The target is tubulin-specific chaperone A from Saccharomycodaceae.

Target sequence: MPPSKLYIKTKALERLLKEEDYYKKELQDQQKLVNTLKDDKSVDPYELKKHIEVLQDTERLFPSLYQKIDEFKVDLENYLKEFSKDSGVSSVQNESSESAPNTNTEAPTANGHGSLSPIDKVEIETLQPLIDELLQKATLAVKNFNSLH

Starting minibinder: QSLSESEYAKYYREIVESNYSSMPLKINKSAIKKKIRFFKMLLKEAKEAGDEIEALESETTIEVLEAILAQL

Folding the sequences together gives this model.
């Protein structure tokens, strides 16, 4: 049985945020190395240029990474509104835009729709602390990136 | 059981292949290598935690990325 659509969307966002952290640490290390090599007159200029190119390759990853983080965040938020409609009689207005179809995956399970099963309710309760953390981190990450650019 | 796991691996591989069909990842060898390193770290962590689903997903992603890298 495949994992639920909720699980897939949650883990997809989690991986992007872990990837952000991983590349940020790598960028920091690469910048320190380049700074050290720039001060060392015995370093072959070709080797320094090679390290600068590695740093630039890492920098180029971030714009698309933050775009994906925002898209996955919005997609997860919209998906959770559907659960709120079904489980809580929340009078949510019309759906927001579907302008962030960031995965081409249509997990056709879990929410083929209708009433929530007891298993779906347990899964939501299990994932909710993680989901709340990931949504908060994603919002902050995108905000910080946008404030610098 | 193992049949269900095999079916999930095939399904997940199709998702991953679709995500990486974009032109930028295909022409950027360095970016692909960085993603492979990242997912190898995730795979190691998943195995240590006994998270079989995460391990399968990470391993599948590595296989797809390595196949793409081999074409470059």
């Amino acid at each position: 049985m495949p994992p639920s659509k909720l699980y897939i969307k949650t883990k997809a966002l989690e991986r992007l945020l872990k990837e952000e952290d991983y590349y940020k640490k790598e960028l920091q290390d690469q910048q320190k190395l380049v700074n050290t090599l720039k001060d060392d007159k015995s370093v072959d200029p070709y080797e320094l240029k090679k390290h600068i190119e590695v740093l630039q390759d890492t920098e180029r990853l971030f714009p698309s990474l933050y775009q994906k983080i925002d898209e996955f965040k919005v997609d997860l938020e919209n998906y959770l509104k559907e659960f709120s409609k079904d489980s809580g009689v929340s009078s949510v207005q019309n759906e927001s835009s579907e302008s962030a179809p960031n995965t081409n995956t249509e997990a056709p399970t879990a929410n083929g729709h209708g009433s929530l099963s007891p298993i779906d309710k347990v899964e939501i309760e299990t994932l909710q602390p993680l989901i709340d953390e990931l949504l908060q981190k994603a919002t902050l990450a995108v905000k910080n990136f946008n404030s610098l650019h | 059981q193992s049949l269900s796991e095999s079916e999930y691996a095939k399904y997940y591989r199709e998702i991953v292949e679709s995500n990486y069909s974009s032109m930028p990842l295909k022409i950027n060898k360095s970016a692909i290598k960085k993603k492979i390193r990242f997912f190898k770290m995730l795979l190691k962590e998943a195995k240590e935690a006994g998270d079989e689903i995460e391990a399968l997903e990470s391993e599948t992603t590595i296989e797809v990325l390595e196949a793409i890298l081999a074409q470059l």

Every structure and effect described here comes from computer prediction, and none from measurement.

## Mutant 1: K35F

Q: Is the K35F mutant predicted to bind the target better or worse than the starting design?

A: Far worse. K35, on the binder's second helix, forms a salt bridge with target E19. Phenylalanine rests against target Y23 instead, and the binder shifts, losing contacts with target R15, Y22 and T58. An uncharged ring is probably a poor substitute beside an acidic residue. K35 stays.

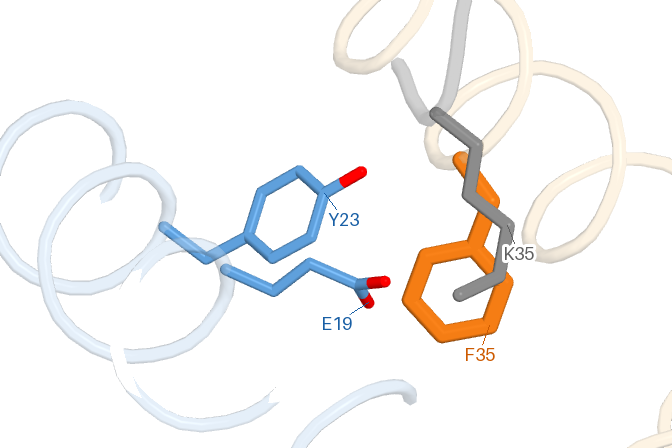
K35F beside target E19 and Y23, with the old side chain gray, the new one orange and the target's residues blue. Here and below, any dashes link polar atoms that lie close in one sampled model; a bond that most other predictions lack is treated as absent in the text.

## Mutant 2: S30T

Q: Would S30T make a stronger or a weaker candidate for binding?

A: Stronger, the prediction suggests. Serine and threonine both only graze target D57 from the second helix. The binder settles differently, with its L3 reaching target P2 and its K34 no longer packing against target T58. The local contacts do not explain the gain. This mutant becomes the working design.

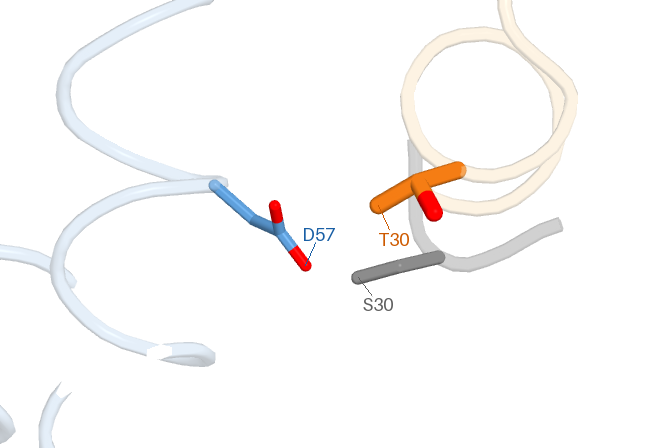
S30T next to target D57.

## Mutant 3: K34R

Q: If the working design acquires K34R, which way is binding expected to move?

A: Sharply downward. K34, in the second helix, lies against target Y23 and L61 and pairs with target E26. Arginine keeps the salt bridge but trades that packing for contact with target T58, including a hydrogen bond. Its bulkier tip may fit poorly here, though the contacts leave the size of the drop unexplained. K34 is kept.

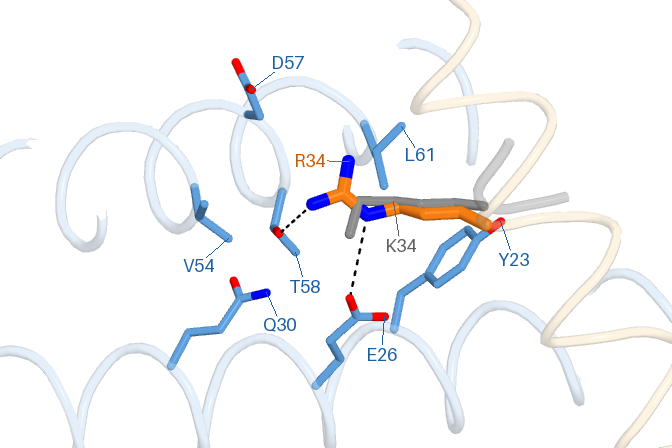
K34R among target Y23, E26, T58, L61 and their neighbors.

## Mutant 4: L3M/Y11F/I53Q/E57F

Q: Is it true that L3M/Y11F/I53Q/E57F would leave predicted binding unaffected?

A: No, it would rise. Near the binder's N-terminus, M3 adds target M1 to leucine's contact with target P2, and binder Q1 forms a backbone hydrogen bond with that M1. In the first helix, Y11 only brushed the target, whereas F11 nestles against its P2, P3 and I8, a nonpolar patch suited to a ring without a hydroxyl.

In the third helix, Q53 largely lets go of target P3 and Y7. F57 gives up glutamate's salt bridge with target R15 but still lies against it, while binder E54 supplies a countercharge. This comparison cannot divide the credit, and all four mutations enter the working design.

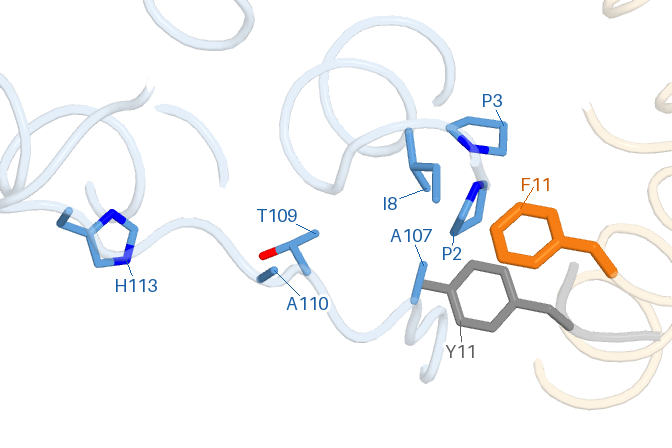
Y11F with nearby target residues, including P2, P3 and I8.

## Mutant 5: R37K

Q: What happens to modelled binding if we go with R37K?

A: It is roughly unchanged. R37, on the second helix, forms a salt bridge with target E26, while lysine only skims E26 and neighboring Y22. The bridge seems dispensable, perhaps because binder K34 also pairs with E26. The working design retains R37.

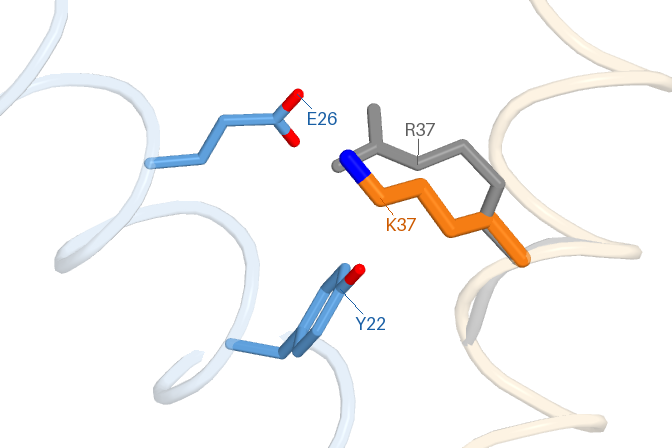
R37K near target Y22 and E26.

## Mutant 6: S2T/Y8Q/Y12W/I15F

Q: Would ordering S2T/Y8Q/Y12W/I15F be expected to give me a better binder than I have now?

A: No, a worse one. T2, in the binder's opening loop, gains contact with target P2. In the first helix, Q8 still meets target P3 but lacks tyrosine's hydrogen bond to the backbone of target M1. W12 reaches target I8, while F15 leaves I8 for target A12 and F72.

The binder moves, and its Q1 and M3 release target M1. The larger rings may displace the helix, but no single mutation can be blamed. None is kept.

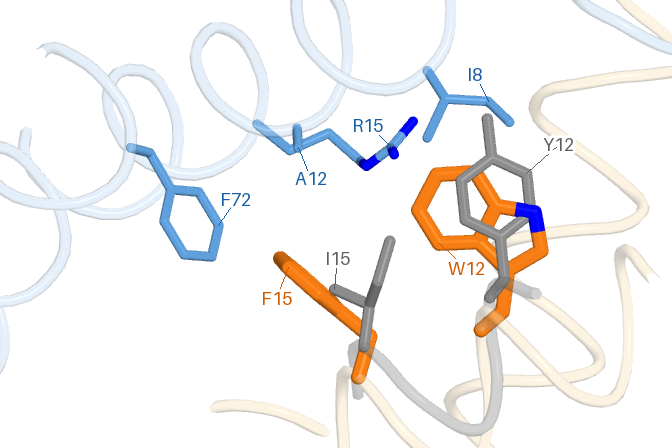
I15F and Y12W with target I8, A12, R15 and F72, the old binder laid onto the new pose.

## Mutant 7: F57E

Q: Should F57E bind better or worse than the working design, according to the prediction?

A: Much worse. Restoring the original glutamate restores its salt bridge with target R15, yet the binder shifts and its Q1 and M3 lose hold of the target's N-terminus. A ring can cover arginine's flat, charged group and hydrocarbon stem, which may seat the binder better than another acid does. This reversal suggests that F57 contributes to the gain in mutant 4, and F57 stays.

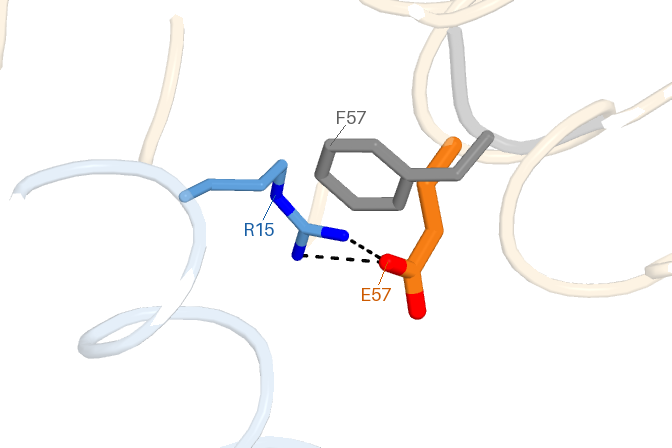
F57E against target R15.

## Mutant 8: R37F/M41L/E54A/F57I

Q: Is R37F/M41L/E54A/F57I a stronger or a weaker candidate for binding?

A: Far weaker, as modelled. In the second helix, F37 loses the salt bridge with target E26, while L41 preserves methionine's contact with target Y22. In the third, A54 gives up both the packing against target K11 and the salt bridge with target R15. I57 still touches R15, and the binder shifts.

Leaving R15 without its acidic partner or its aromatic cover is a plausible cause, though the mutations are not separated here. The working design is unchanged.

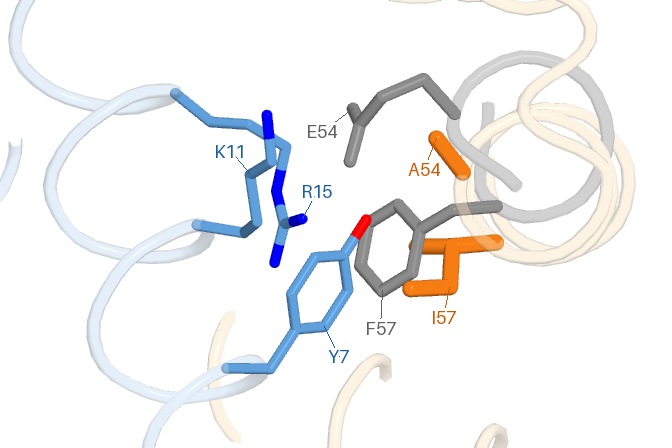
E54A and F57I near target Y7, K11 and R15.

## Mutant 9: M3W/I15K/E54K/F57N

Q: Suppose the working design takes on M3W/I15K/E54K/F57N. Where does predicted binding go?

A: Steeply downward. The binder repositions, with W3 leaving target M1 and P2 for target P3, K5 and I8. Binder K15 leaves I8 to pair with target E71 and lie against target F72. K54 puts a positive charge near target K18, and N57 has no stable contact.

The new contacts apparently cannot make up for lost ones and likely repulsion at the target's basic patch, though each mutation's share is unknown. All four are dropped.

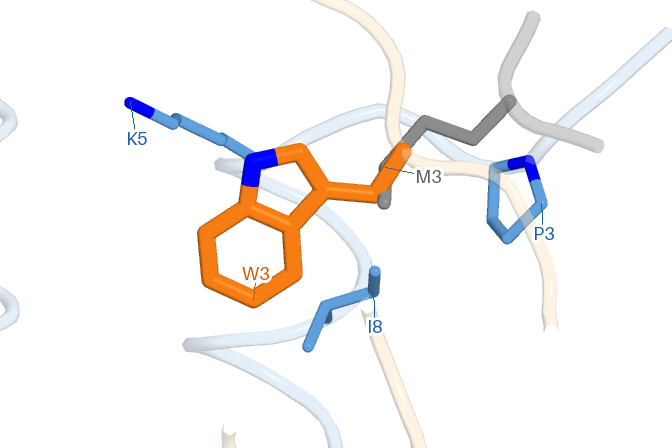
M3W with target P3, K5 and I8, the old binder laid onto the new pose.

## Mutant 10: M3R

Q: Is it true that M3R leaves modelled binding unaffected?

A: Yes, essentially. Methionine lies against target M1 and P2, whereas arginine finds no lasting partner. Binder Q1 also loses its backbone hydrogen bond, while binder L42 picks up target R15. The contacts at this end of the binder's loop seem to matter little. M3 remains.

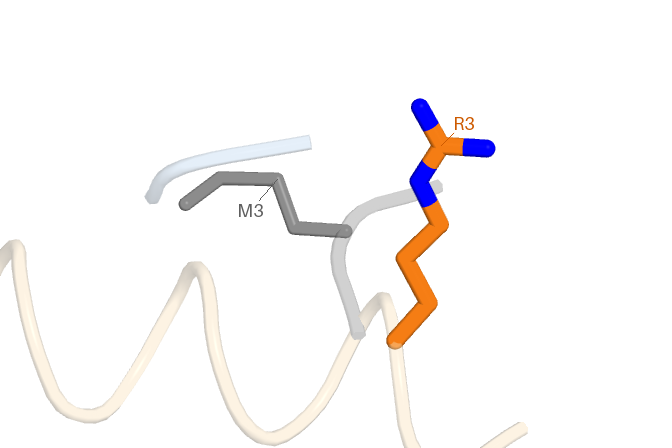
M3R, with the old binder laid onto the new pose and no target residue close enough to draw.

## Mutant 11: K34A

Q: What does the prediction say happens to binding with K34A?

A: Very little. Alanine still touches target Y23, but loses lysine's packing against L61, salt bridge with E26 and hydrogen bond to T58. Binder R37 and L42 gain contacts with target Y22 and R15, respectively, which may compensate.

So the cost of K34R probably comes from what arginine introduces more than from anything lysine provides. K34 stays in the working design.

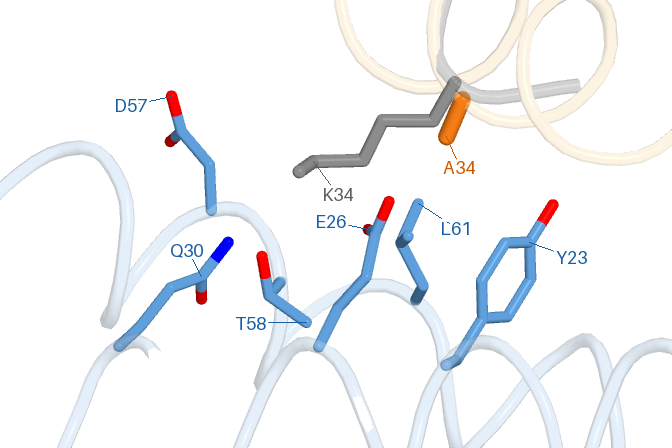
K34A amid target residues including Y23, E26, T58 and L61.

## Mutant 12: M3Y

Q: If I order M3Y, should I expect a better binder?

A: No, an equivalent one. Tyrosine keeps the contact with target P2, but target M1 loses both its packing partner and its hydrogen bond to binder Q1. A loop near the chain's end can probably accommodate a ring with little strain. The mutation is not adopted.

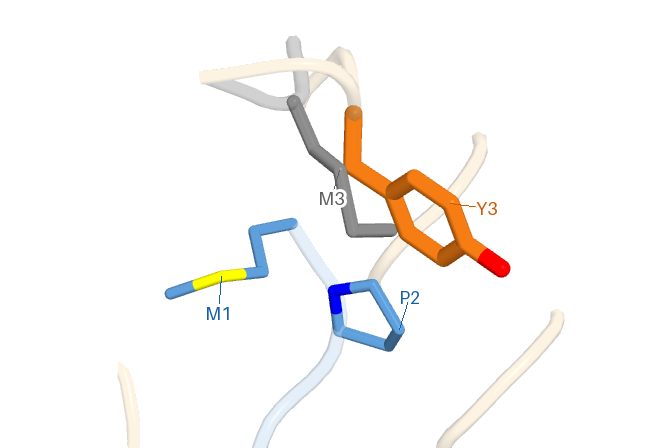
M3Y beside target M1 and P2.

## Mutant 13: M3I

Q: Would M3I bind better or worse than the working design in the prediction?

A: Neither; about the same. Isoleucine makes no persistent contact, binder Q1 again loses its hydrogen bond, and binder Y8 takes over target P2 from F11. With charged, aromatic and branched residues all tolerated, position 3 looks permissive. Losing target M1 is therefore unlikely to explain the earlier drops by itself. M3 is retained.

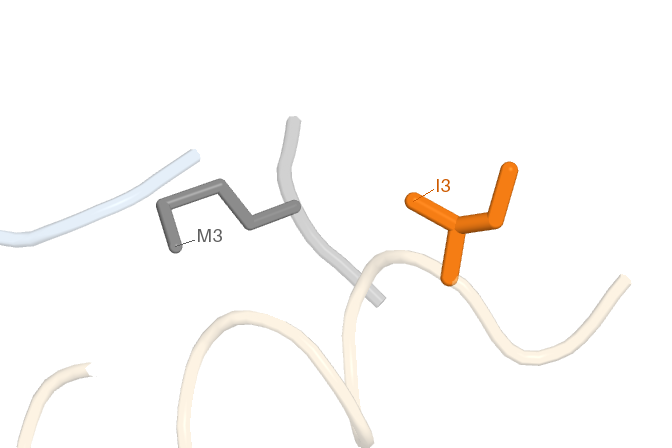
M3I, shown with the old binder laid onto the new pose and no target residue near enough to appear.

## Mutant 14: Q1V/Y12L/K35S/F57E

Q: Does Q1V/Y12L/K35S/F57E make a stronger or a weaker binding candidate?

A: A much weaker one, by prediction. V1 loses the backbone hydrogen bond to target M1, and L12 loses tyrosine's faint touch on target P3 and Y7. S35 replaces the salt bridge to target E19 with hydrogen bonds to E19 and Y23. E57 pairs with target R15, and as the binder shifts, its F11 leaves target P2 and P3.

F57E alone already causes a large predicted drop, so this says little about the other mutations. None carries forward.

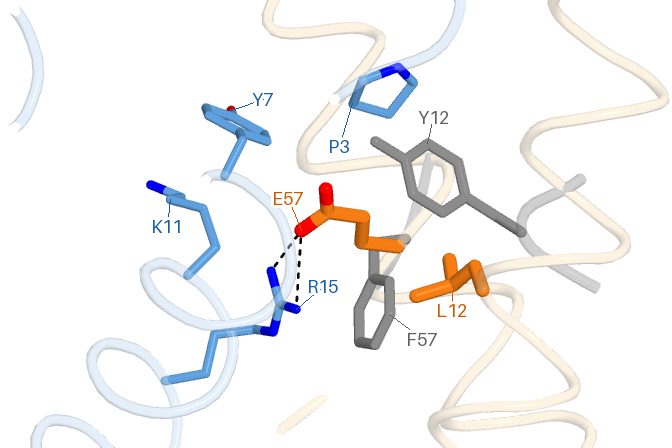
F57E and Y12L with target P3, Y7, K11 and R15.

## Mutant 15: Q1N/Y12R/I15L/K34R

Q: If Q1N/Y12R/I15L/K34R joins the working design, in which direction is binding expected to move?

A: Downward. Binder N1, R12 and L15 all lack stable contacts, so the hydrogen bond to target M1 and the packing against target I8 from these positions are gone. In the shifted complex, R34 lies against target Y23 and L61 and pairs with both E26 and D57, but loses lysine's hydrogen bond to T58.

K34R is a suspect, given its effect alone, although the loss is smaller here for reasons the contacts leave unclear. The working design stands.

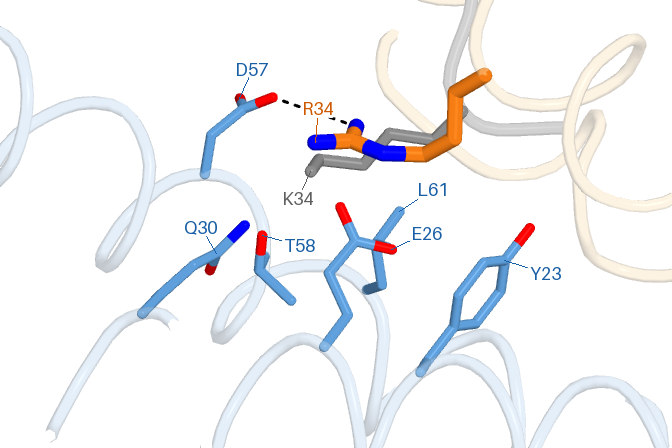
K34R with target residues including Y23, E26, D57 and L61.

## Mutant 16: S18H/K34W/K35H/F38E

Q: Is it true that predicted binding would be unaffected by S18H/K34W/K35H/F38E?

A: No, it would fall a long way. The prediction cannot place this mutant reliably, so its contacts are unknown. In the working design, S18 of the first helix only brushes target T103 and N104, while K34 and K35 pair with target E26 and E19. F38, also in the second helix, lies across target K18, E19 and Y22.

Removing two positive charges and putting an acid near E19 could well disrupt this surface, but that is an inference about the whole set. The set is discarded.

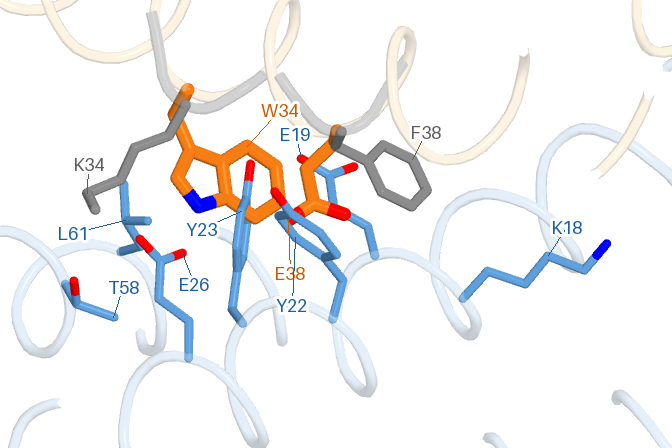
K34W and F38E near target residues including E19, Y22, Y23 and E26, the mutant laid onto the earlier design's pose.

## Mutant 17: F38Q

Q: What becomes of computed binding if we choose F38Q?

A: It gets much weaker. Glutamine keeps the contact with target Y22 but no longer covers K18 and E19. The binder shifts, and its E54 stops packing against target K11. Phenylalanine's broad face probably spans the hydrocarbon stems of K18 and E19 as a narrow, polar side chain cannot. F38 is kept.

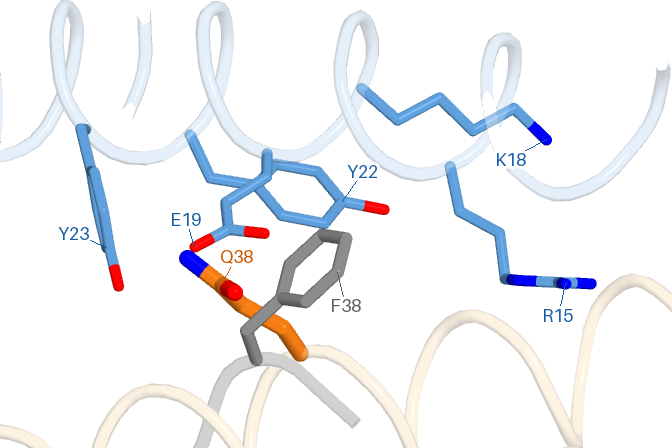
F38Q with target R15, K18, E19, Y22 and Y23.

## Mutant 18: F39Y

Q: Would ordering F39Y get me a binder predicted to be better?

A: No, just a comparable one. Either ring, projecting from the second helix, makes only glancing contact with target R15. The added hydroxyl seems to have little to gain or disturb at the edge of the interface. The working design keeps F39.

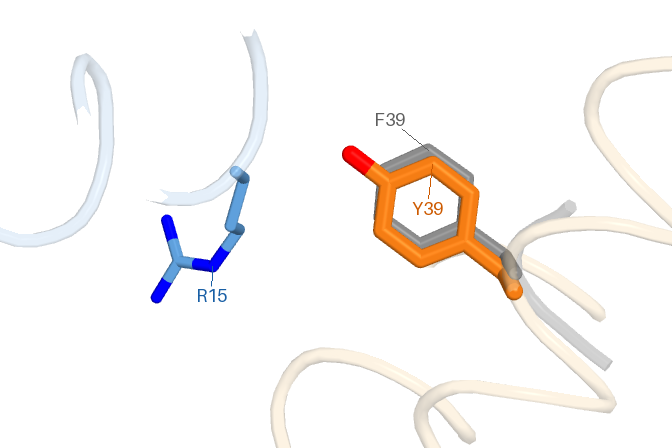
F39Y near target R15.

## Mutant 19: K35H

Q: Is K35H expected to bind better or worse than the working design?

A: Worse. Histidine forms a hydrogen bond with target E19 and both packs against and hydrogen-bonds with target Y23, but the salt bridge is gone. Since histidine is mostly uncharged, this result and K35F together suggest that E19 prefers a positive partner. The remaining hydrogen bond may be why this loss is milder. K35 stays.

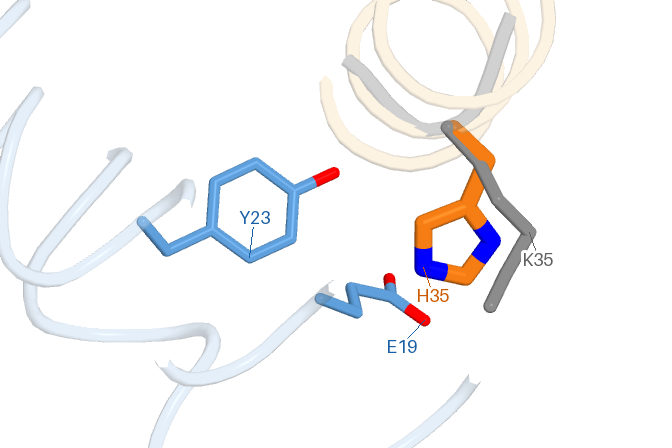
K35H beside target E19 and Y23.

## What the predictions favor

The best design overall is mutant 4, carrying L3M/Y11F/S30T/I53Q/E57F. It is predicted to bind far better than the starting design, with a confidently modelled interface.

Final sequence: QSMSESEYAKFYREIVESNYSSMPLKINKTAIKKKIRFFKMLLKEAKEAGDEQEALFSETTIEVLEAILAQL

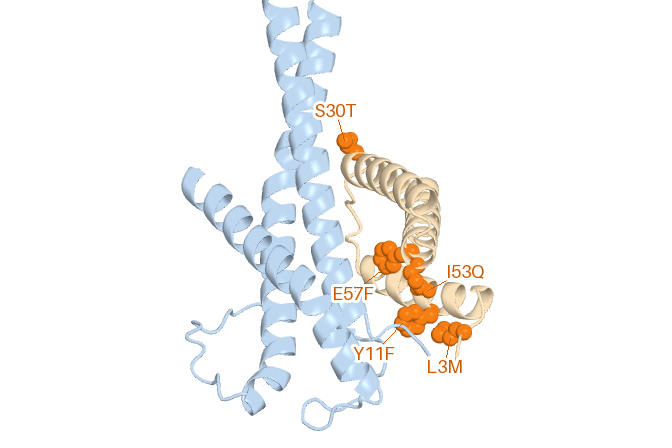
The whole final complex, with the target pale blue, the binder pale orange and the side chains that differ from the start as orange spheres.

The predictions point most clearly to three binder positions. They favor lysine at 35 to pair with target E19, phenylalanine at 38 to cover target K18, E19 and Y22, and phenylalanine at 57 against target R15. Threonine is preferred to serine at 30, near target D57, though the reason is unclear.

Binder E54 beside target K11 and R15, M41 on target Y22, and Y8, F11 and I15 on the target's nonpolar N-terminal patch also look worth keeping, but they are only ever changed in groups. Position 3 tolerates varied side chains, and K34A, R37K and F39Y each make little difference alone.

The predictions argue against arginine at 34, uncharged rings at 35, glutamine at 38 and glutamate at 57, and less directly against a positive charge at 54. Opposite charges are not always the preferred match on this target: the modelled interface favors a salt bridge at its E19, but an aromatic face at its R15.